# Design review: a nanobody against a KTSC domain-containing protein

Target, a KTSC domain-containing protein from Bacteroidota: MKNLLFILLFPLLSCQGQDCSKLPATFQSYDQAVELVRSSEFKIDETVNTSKSSWIRGAEYYSCDGITGFFILTTDKQDYIYRDMPVEIWDGFKNADSFGSYYNSHIKGKWLMEL

Starting nanobody: QVQLVESGGGLVQAGGSLRLSCAASGRTSLPRYIGWFRQAPGKEREIVGAIKWYTGKTYYADSVRGRVTISRDYAQNTVYLQMNSLKPEDTAVYYCAALLYTLGVSISDPSNYDYWGQGTQVTVSS

Computed backbone of the complex, before any changes:
């Protein structure tokens, strides 16, 4: 008696985000980098409330491996994107009393994305 | 600031379907989530579900799982709530809301949402 193999195709969930492992190694522009990073699925995907800051309007962190990741800093003028930023630096930032002071002391001048 | 406008509410018989729309407008930082909430008379506002704006991933409350679908039209800045197999207990005002920050917050807690629509009434008769 042969077993009837039943292949049930469950409805496919609409998955519009790409896995972060499919991000390109280099980006064509900073705008493209921000767009692709924001629309990809990451192991860590965190956005903090920056309302207490006098100049930081947004702060986002995305890590594919949980070790390093992209940091997106939003100001009144533009987004800035950083790459290969250690998760420990993000942990310090998100828990800082002052986001601006922490940025100046630990992030400024490091990891800024180069095209 | 974000303005959210719900539409598509109305009267429907039990077992019927409705599709609600949430149109977003205004100059704003983009939300992380758009959530659908409902509030029946005398009850607290409760989550129906949410969609992660940039990726399209969805979350549904257990009470509606399998009967609702949330989708988005990224180009039109619109989120939809498709409701099927409606029951009288689904009667409520339905709201869409925008969540701007994810750290330290629950997507199911209405107090964490920064912007709200005015709501649309859904009434399900037996």
């Amino acid at each position: 008696m042969k077993n009837l193999l039943f292949i049930l195709l469950f409805p496919l969930l609409s998955c519009q985000g790409q896995d972060c492992s499919k991000l390109p190694a280099t980006f064509q522009s900073y705008d493209q980098a921000v767009e692709l990073v924001r629309s990809s699925e990451f192991k860590i995907d965190e956005t903090v409330n920056t309302s207490k800051s006098s100049w930081i309007r947004g702060a986002e962190y995305y890590s594919c491996d949980g070790i390093t990741g992209f940091f997106i800093l939003t100001t009144d003028k533009q987004d800035y994107i950083y790459r290969d930023m250690p998760v420990e630096i993000w942990d310090g930032f998100k828990n800082a009393d002052s986001f601006g002071s922490y940025y100046n002391s630990h992030i400024k001048g490091k990891w800024l994305m180069e095209l | 600031q974000v303005q959210l406008v719900e539409s598509g509410g109305g009267l429907v018989q039990a077992g019927g379907s409705l599709r609600l729309s949430c149109a977003a407008s205004g100059r704003t930082s983009l939300p992380r989530y758009i959530g659908w909430f409902r509030q029946a008379p005398g009850k607290e506002r409760e989550i129906v579900g949410a969609i992660k704006w940039y990726t399209g991933k969805t979350y549904y409350a257990d009470s509606v799982r399998g009967r609702v679908t949330i989708s988005r039209d990224y180009a039109q800045n619109t989120v939809y709530l498709q409701m099927n197999s409606l029951k009288p207990e689904d009667t409520a005002v339905y709201y869409c809301a925008a969540l701007l920050y994810t750290l330290g917050v629950s997507i199911s807690d209405p107090s964490n949402y920064d912007y709200w629509g005015q709501g649309t009434q859904v009434t399900v008769s037996s």

The site centers on a target strand carrying Asp45, Glu46 and Thr47. The binder's CDR3 pairs with the backbone of Thr47, CDR1 reaches the acidic Asp45 and Glu60, and CDR2 lies against target Gly17, Arg38, Ser39 and Glu41. Numbering is sequential along each chain and follows no antibody scheme.

All structures and binding effects here, however plausible, are computed rather than measured. Each candidate modifies the running best, initially the starting nanobody.

## 1. Tyr54 to Phe, Tyr101 to Lys

Tyr54 rests on target Arg38, and Tyr101 on target Val48 and Asn49. Predicted affinity is severely compromised. No reliable pose emerges; losing the aromatic cover over Val48 may matter, but so may the missing hydroxyl at 54.

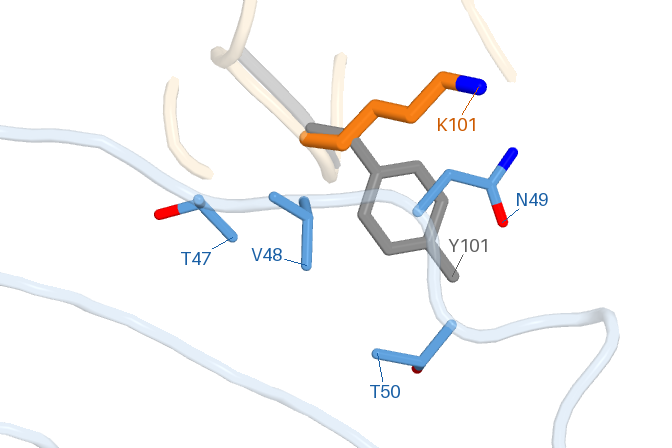
Tyr101 to Lys, overlaid on the earlier pose, with the old side chain gray, the new one orange and target Thr47 through Thr50 blue. In every panel, a dashed line is a polar contact in that particular model; the text counts only contacts that most of the models share.

## 2. Leu100 to Asn, Leu103 to Glu

Leu100 grazes target Thr47. Leu103 nestles among target Glu46, Val48 and Lys94 and shares a backbone hydrogen bond with Thr47. The model suggests that these changes greatly hinder recognition. Placement is uncertain, but a carboxylate would plausibly be repelled by Glu46 and poorly solvated beside Val48.

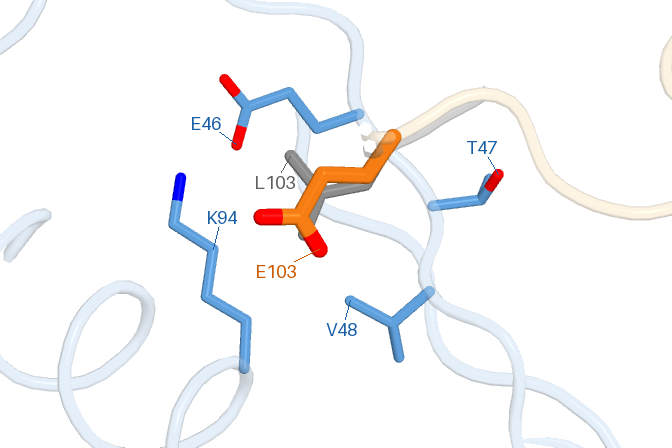
Leu103 to Glu beside target Glu46, Thr47, Val48 and Lys94.

## 3. Tyr101 to Trp, Leu103 to Ala

Both original side chains contact target Val48; one grows and the other shrinks. The computed outcome for binding is a decline. With no dependable pose, one guess is that alanine leaves a gap that tryptophan cannot make up for.

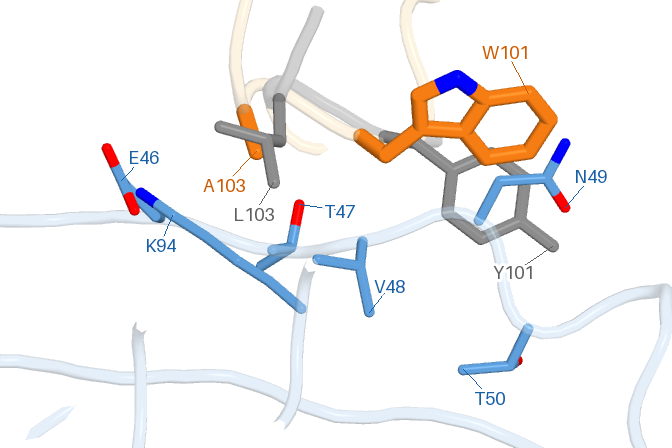
Tyr101 to Trp and Leu103 to Ala near target Glu46, Val48, Asn49 and Lys94.

## 4. Tyr101 to Arg, Leu103 to His

The same pair around target Val48 becomes more polar. Calculations indicate that this strongly disfavors complex formation. The new contacts are unresolved, though both side chains would probably cost more to bury than the originals.

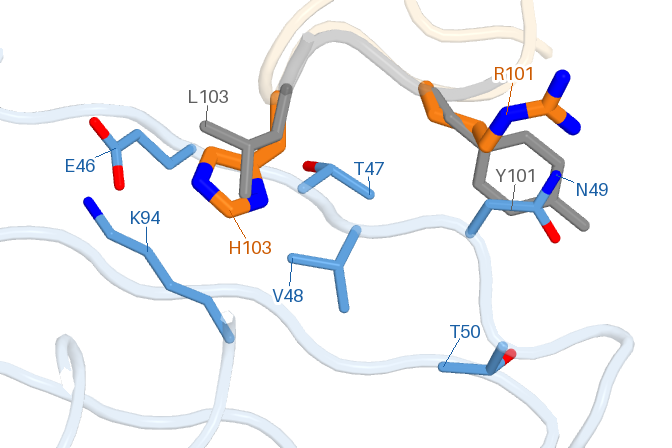
Tyr101 to Arg and Leu103 to His, overlaid on the earlier pose near target Glu46, Val48, Asn49 and Lys94.

## 5. Arg32 to Asn, Leu103 to Asn

Arg32, though near the positive target Arg38, forms salt bridges with target Asp45 and Glu60 and hydrogen bonds with Thr47 and Tyr62. Leu103 sits against target Val48. Expected affinity falls sharply, and no pose is convincing. Asparagine supplies neither arginine's charge nor leucine's nonpolar surface, so either loss could be responsible.

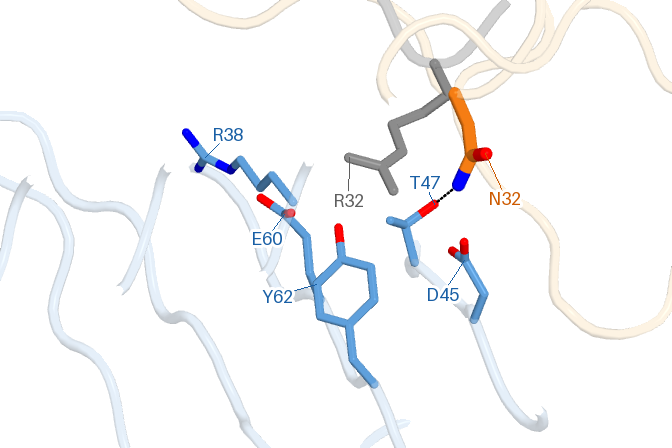
Arg32 to Asn among target Arg38, Asp45, Thr47, Glu60 and Tyr62.

## 6. Pro31 to Ile

Pro31, in CDR1, has no lasting contact with the target. The model suggests that isoleucine greatly enhances recognition, and this becomes the running best. Ile31 makes no lasting contact either, but binder Arg27 gains a salt bridge with target Asp76. Removing proline's backbone constraint may let the loop settle more favorably.

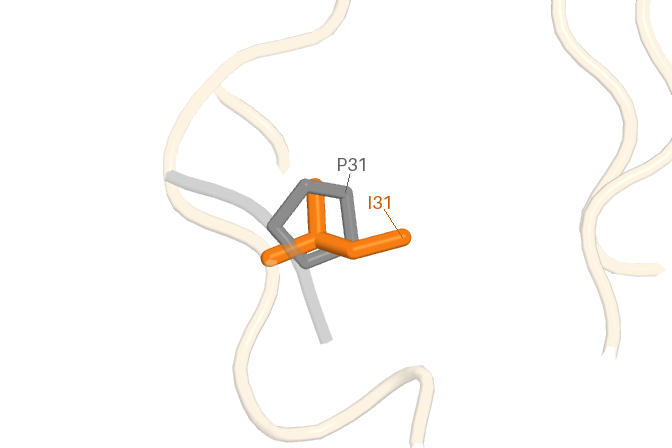
Pro31 to Ile, with no target residue close enough to draw.

## 7. Arg27 to Leu

Arg27 pairs with target Asp76 and hydrogen bonds to the backbone of target Thr75. The predicted result is weaker binding. Leu27 finds no stable partner, which supports the idea that arginine's reach and charge help hold CDR1 to this target loop.

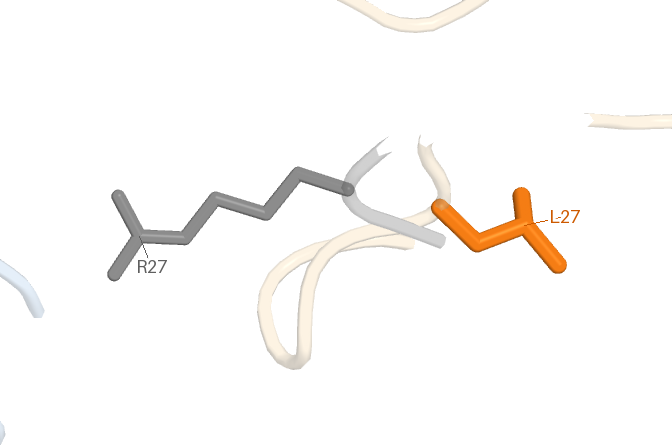
Arg27 to Leu, with the old binder overlaid on the new pose and no target residue near enough to draw.

## 8. Leu30 to Asn, Arg32 to His, Thr55 to Phe, Thr102 to Ser

Leu30 brushes target Arg57, Arg32 pairs with target Glu60, and Thr102 bonds to the backbone of target Thr47. Thr55 fits against target Gly17, Ser39 and Glu41. Complex formation is calculated to be heavily disfavored. No trustworthy pose results; crowding at 55 and lost charge at 32 are both plausible causes.

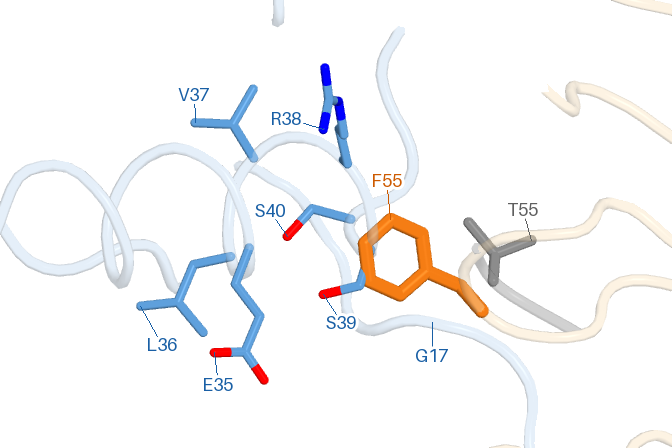
Thr55 to Phe, overlaid on the earlier pose near target Gly17 and Glu35 through Ser40.

## 9. Thr55 to Pro, Leu103 to Ile, Val105 to Gly, Ser106 to Gly

Thr55 and Leu103 make backbone hydrogen bonds with target Gly17 and Thr47, respectively; Val105 and Ser106 have no regular partners. Modelled affinity is much reduced, and the binder's position is unclear. Proline may disturb the CDR2 backbone, while isoleucine's branching and the flexible glycines may unsettle CDR3.

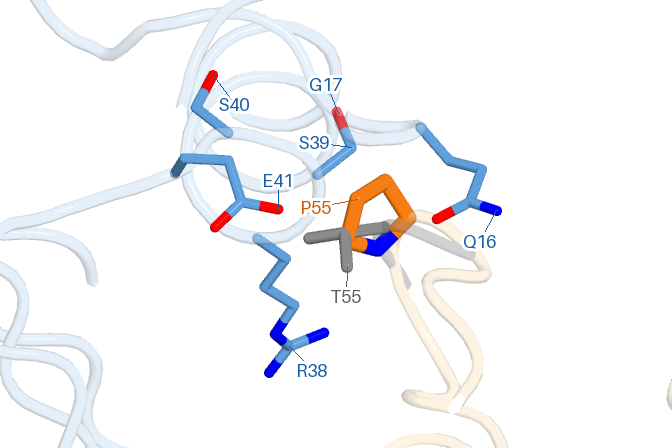
Thr55 to Pro near target Gly17, Ser39 and Glu41.

## 10. Tyr54 to Arg, Thr102 to Asp

Tyr54 leans on target Arg38, and Thr102 holds the backbone of target Thr47. The model points to far poorer recognition, without a credible pose. Both changes may set like charges together: arginine beside target Arg38, and aspartate near target Asp45 and Glu46.

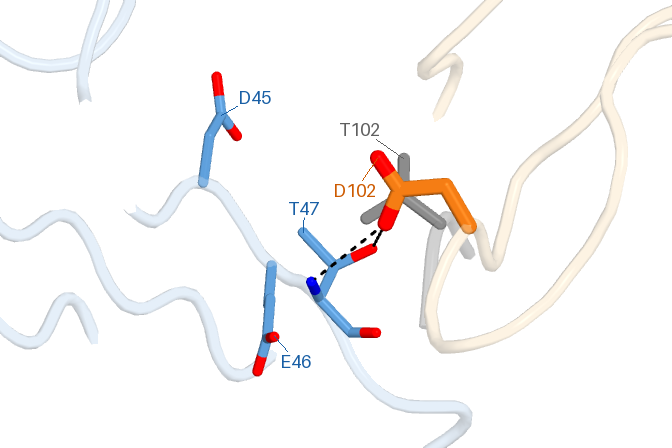
Thr102 to Asp beside target Asp45, Glu46 and Thr47.

## 11. Asn112 to Tyr

Asn112, late in CDR3, does not consistently touch the target. The computed outcome is essentially no change in binding, so the running best stands. Tyr112 also lacks a partner, probably because this position lies outside the interface.

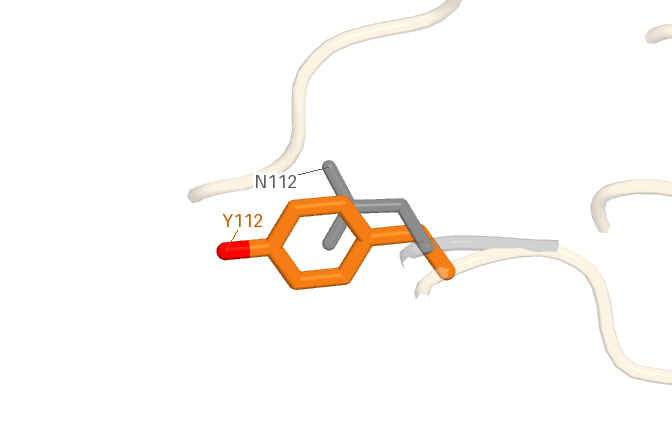
Asn112 to Tyr, with no target residue within drawing range.

## 12. Thr55 to Pro, Gly56 to Ala, Gly104 to Asn, Ser106 to Thr

Thr55 bonds to the backbone of target Gly17, and Gly56 skims target Cys15 and Gln16. Gly104 and Ser106 make no sustained contact. Calculations weigh strongly against complex formation. The geometry is unresolved, but proline lacks a backbone hydrogen bond donor, and replacing glycines may strain the turns.

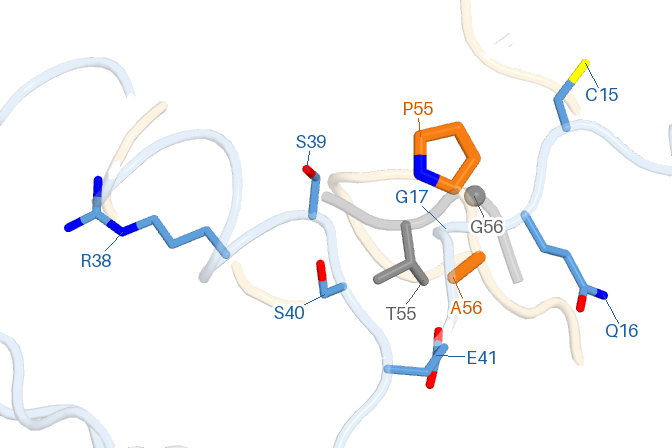
Thr55 to Pro and Gly56 to Ala, overlaid on the earlier pose near target Cys15, Gln16, Gly17 and Ser39.

## 13. Leu103 to Lys

Leu103, between target Glu46, Val48 and Lys94, now changes alone. Predicted affinity drops steeply. Lys103 touches Lys94 and hydrogen bonds to target Asn95, but gives up Glu46, Val48 and the backbone bond to Thr47. The pose shifts: binder Leu100 and Thr102 gain backbone hydrogen bonds to Thr47, while Arg32 loses its bond there. The new polar contacts apparently cannot replace leucine's nonpolar fit.

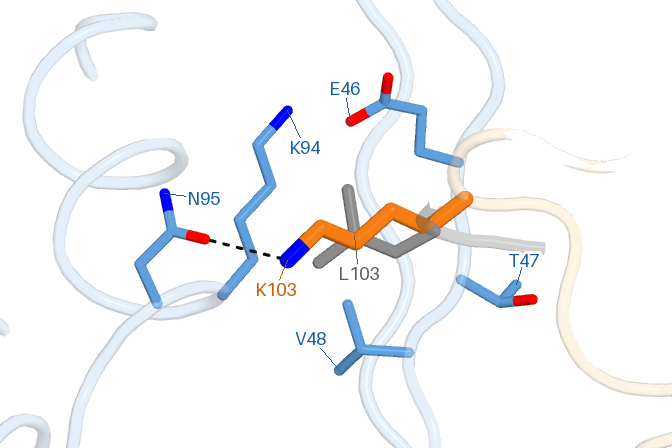
Leu103 to Lys among target Glu46, Thr47, Val48, Lys94 and Asn95.

## 14. Arg32 to Lys, Lys52 to Asp

Arg32 engages target Thr47 and Glu60, while Lys52 forms salt bridges with target Glu41 and Asp45. The model suggests enhanced recognition, and both changes join Ile31 in the running best.

In a shifted pose, Lys32 keeps the Glu60 salt bridge and hydrogen bonds to target Tyr62 instead of Thr47. Asp52 has no steady partner, binder Tyr101 gains contact with Thr47, and binder Thr55 loses Glu41. The contacts do not readily explain the gain, and neither change can be credited alone.

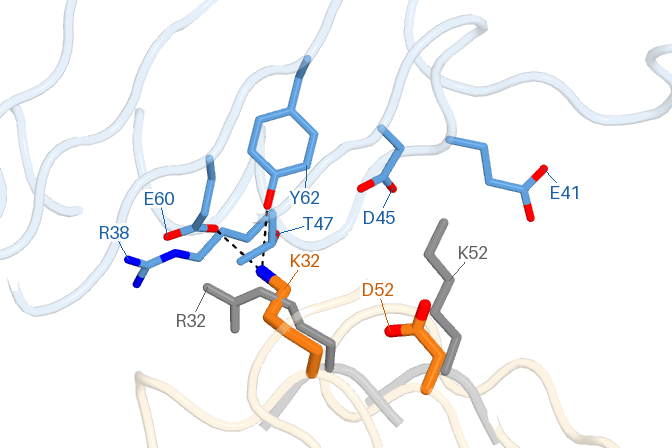
Arg32 to Lys and Lys52 to Asp near target Glu41, Asp45, Thr47, Glu60 and Tyr62.

## 15. Arg27 to Lys, Tyr54 to Arg, Lys57 to His, Leu103 to Phe

Arg27 holds target Thr75 and Asp76, Tyr54 lies on target Arg38 and Ser39, Lys57 just reaches target Glu41, and Leu103 adjoins target Val48. The expected outcome is a large decline in binding. No pose can be trusted, but Arg54 may repel Arg38, and phenylalanine may be too bulky at 103.

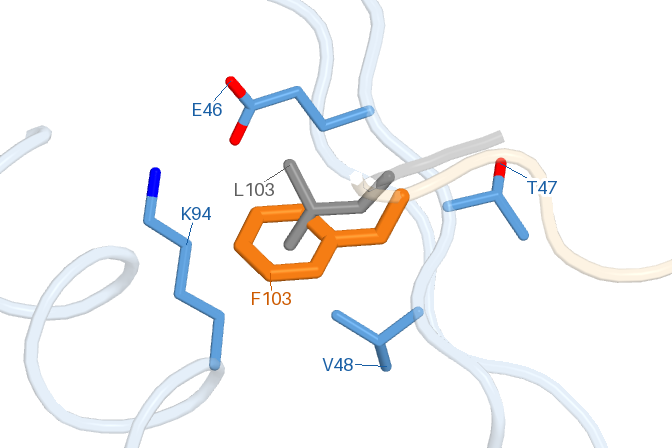
Leu103 to Phe, overlaid on the earlier pose near target Glu46, Val48 and Lys94.

## 16. Asp52 to Lys, Gly56 to Phe, Ser106 to Thr, Asn112 to Tyr

None of the outgoing residues keeps contact with the target. Calculations indicate that the changes favor complex formation, and all are carried forward. The restored Lys52 pairs with target Asp45, and Phe56 rests against target Gln16, while Thr106 and Tyr112 remain unengaged. The CDR2 changes, adding complementary charge and contact surface, are the likelier contributors, though neither is tested alone.

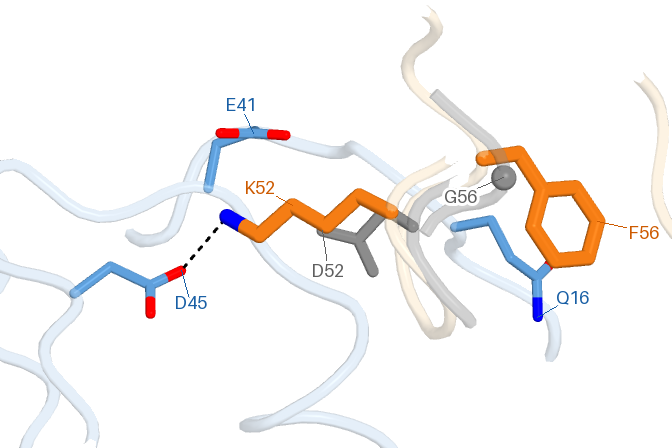
Gly56 to Phe and Asp52 to Lys near target Gln16, Glu41 and Asp45.

## The resulting design

Candidate 16 is the overall best, with predicted binding far better than the start. It differs from the start by Ile31, Lys32, Phe56, Thr106 and Tyr112. In its confidently modelled interface, binder Leu30 also meets target Thr74, and framework Tyr74 hydrogen bonds to target Glu35.

Final sequence: QVQLVESGGGLVQAGGSLRLSCAASGRTSLIKYIGWFRQAPGKEREIVGAIKWYTFKTYYADSVRGRVTISRDYAQNTVYLQMNSLKPEDTAVYYCAALLYTLGVTISDPSYYDYWGQGTQVTVSS

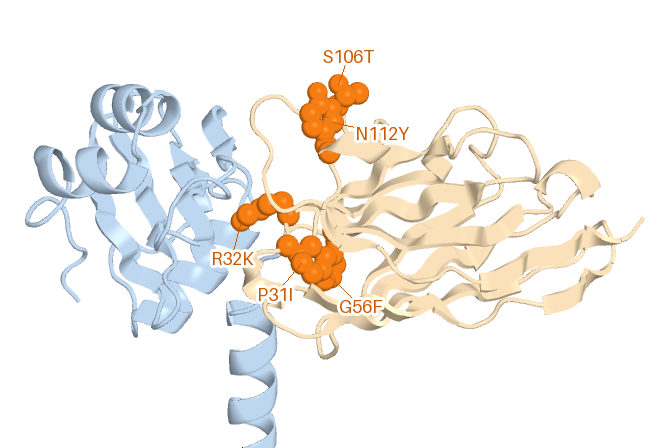
The final complex, with the target pale blue, the binder pale orange and side chains that differ from the start as orange spheres.

## What this target wants

The predictions favor a CDR3 that pairs with the backbone of target Thr47 through Thr102 and Leu103, with Tyr101 over target Val48. Leucine is the clearest preference: every candidate replacing it at 103 fares worse, although only lysine is tested alone.

They also favor positive side chains facing the target's acids: Arg27 at Asp76, lysine or arginine at 32 beside Glu60, and, less certainly, Lys52 at Asp45. Isoleucine is preferred to proline at 31, apparently for loop shape. In CDR2, the best model has a compact Thr55 flanked by aromatic rings on target Arg38 and Gln16.

The modelled results argue against polar or charged residues at 103 and against leucine at 27. On the weaker evidence of combined changes, they also discourage positive charge at 54 or 101, negative charge at 102, and proline or a bulky ring at 55.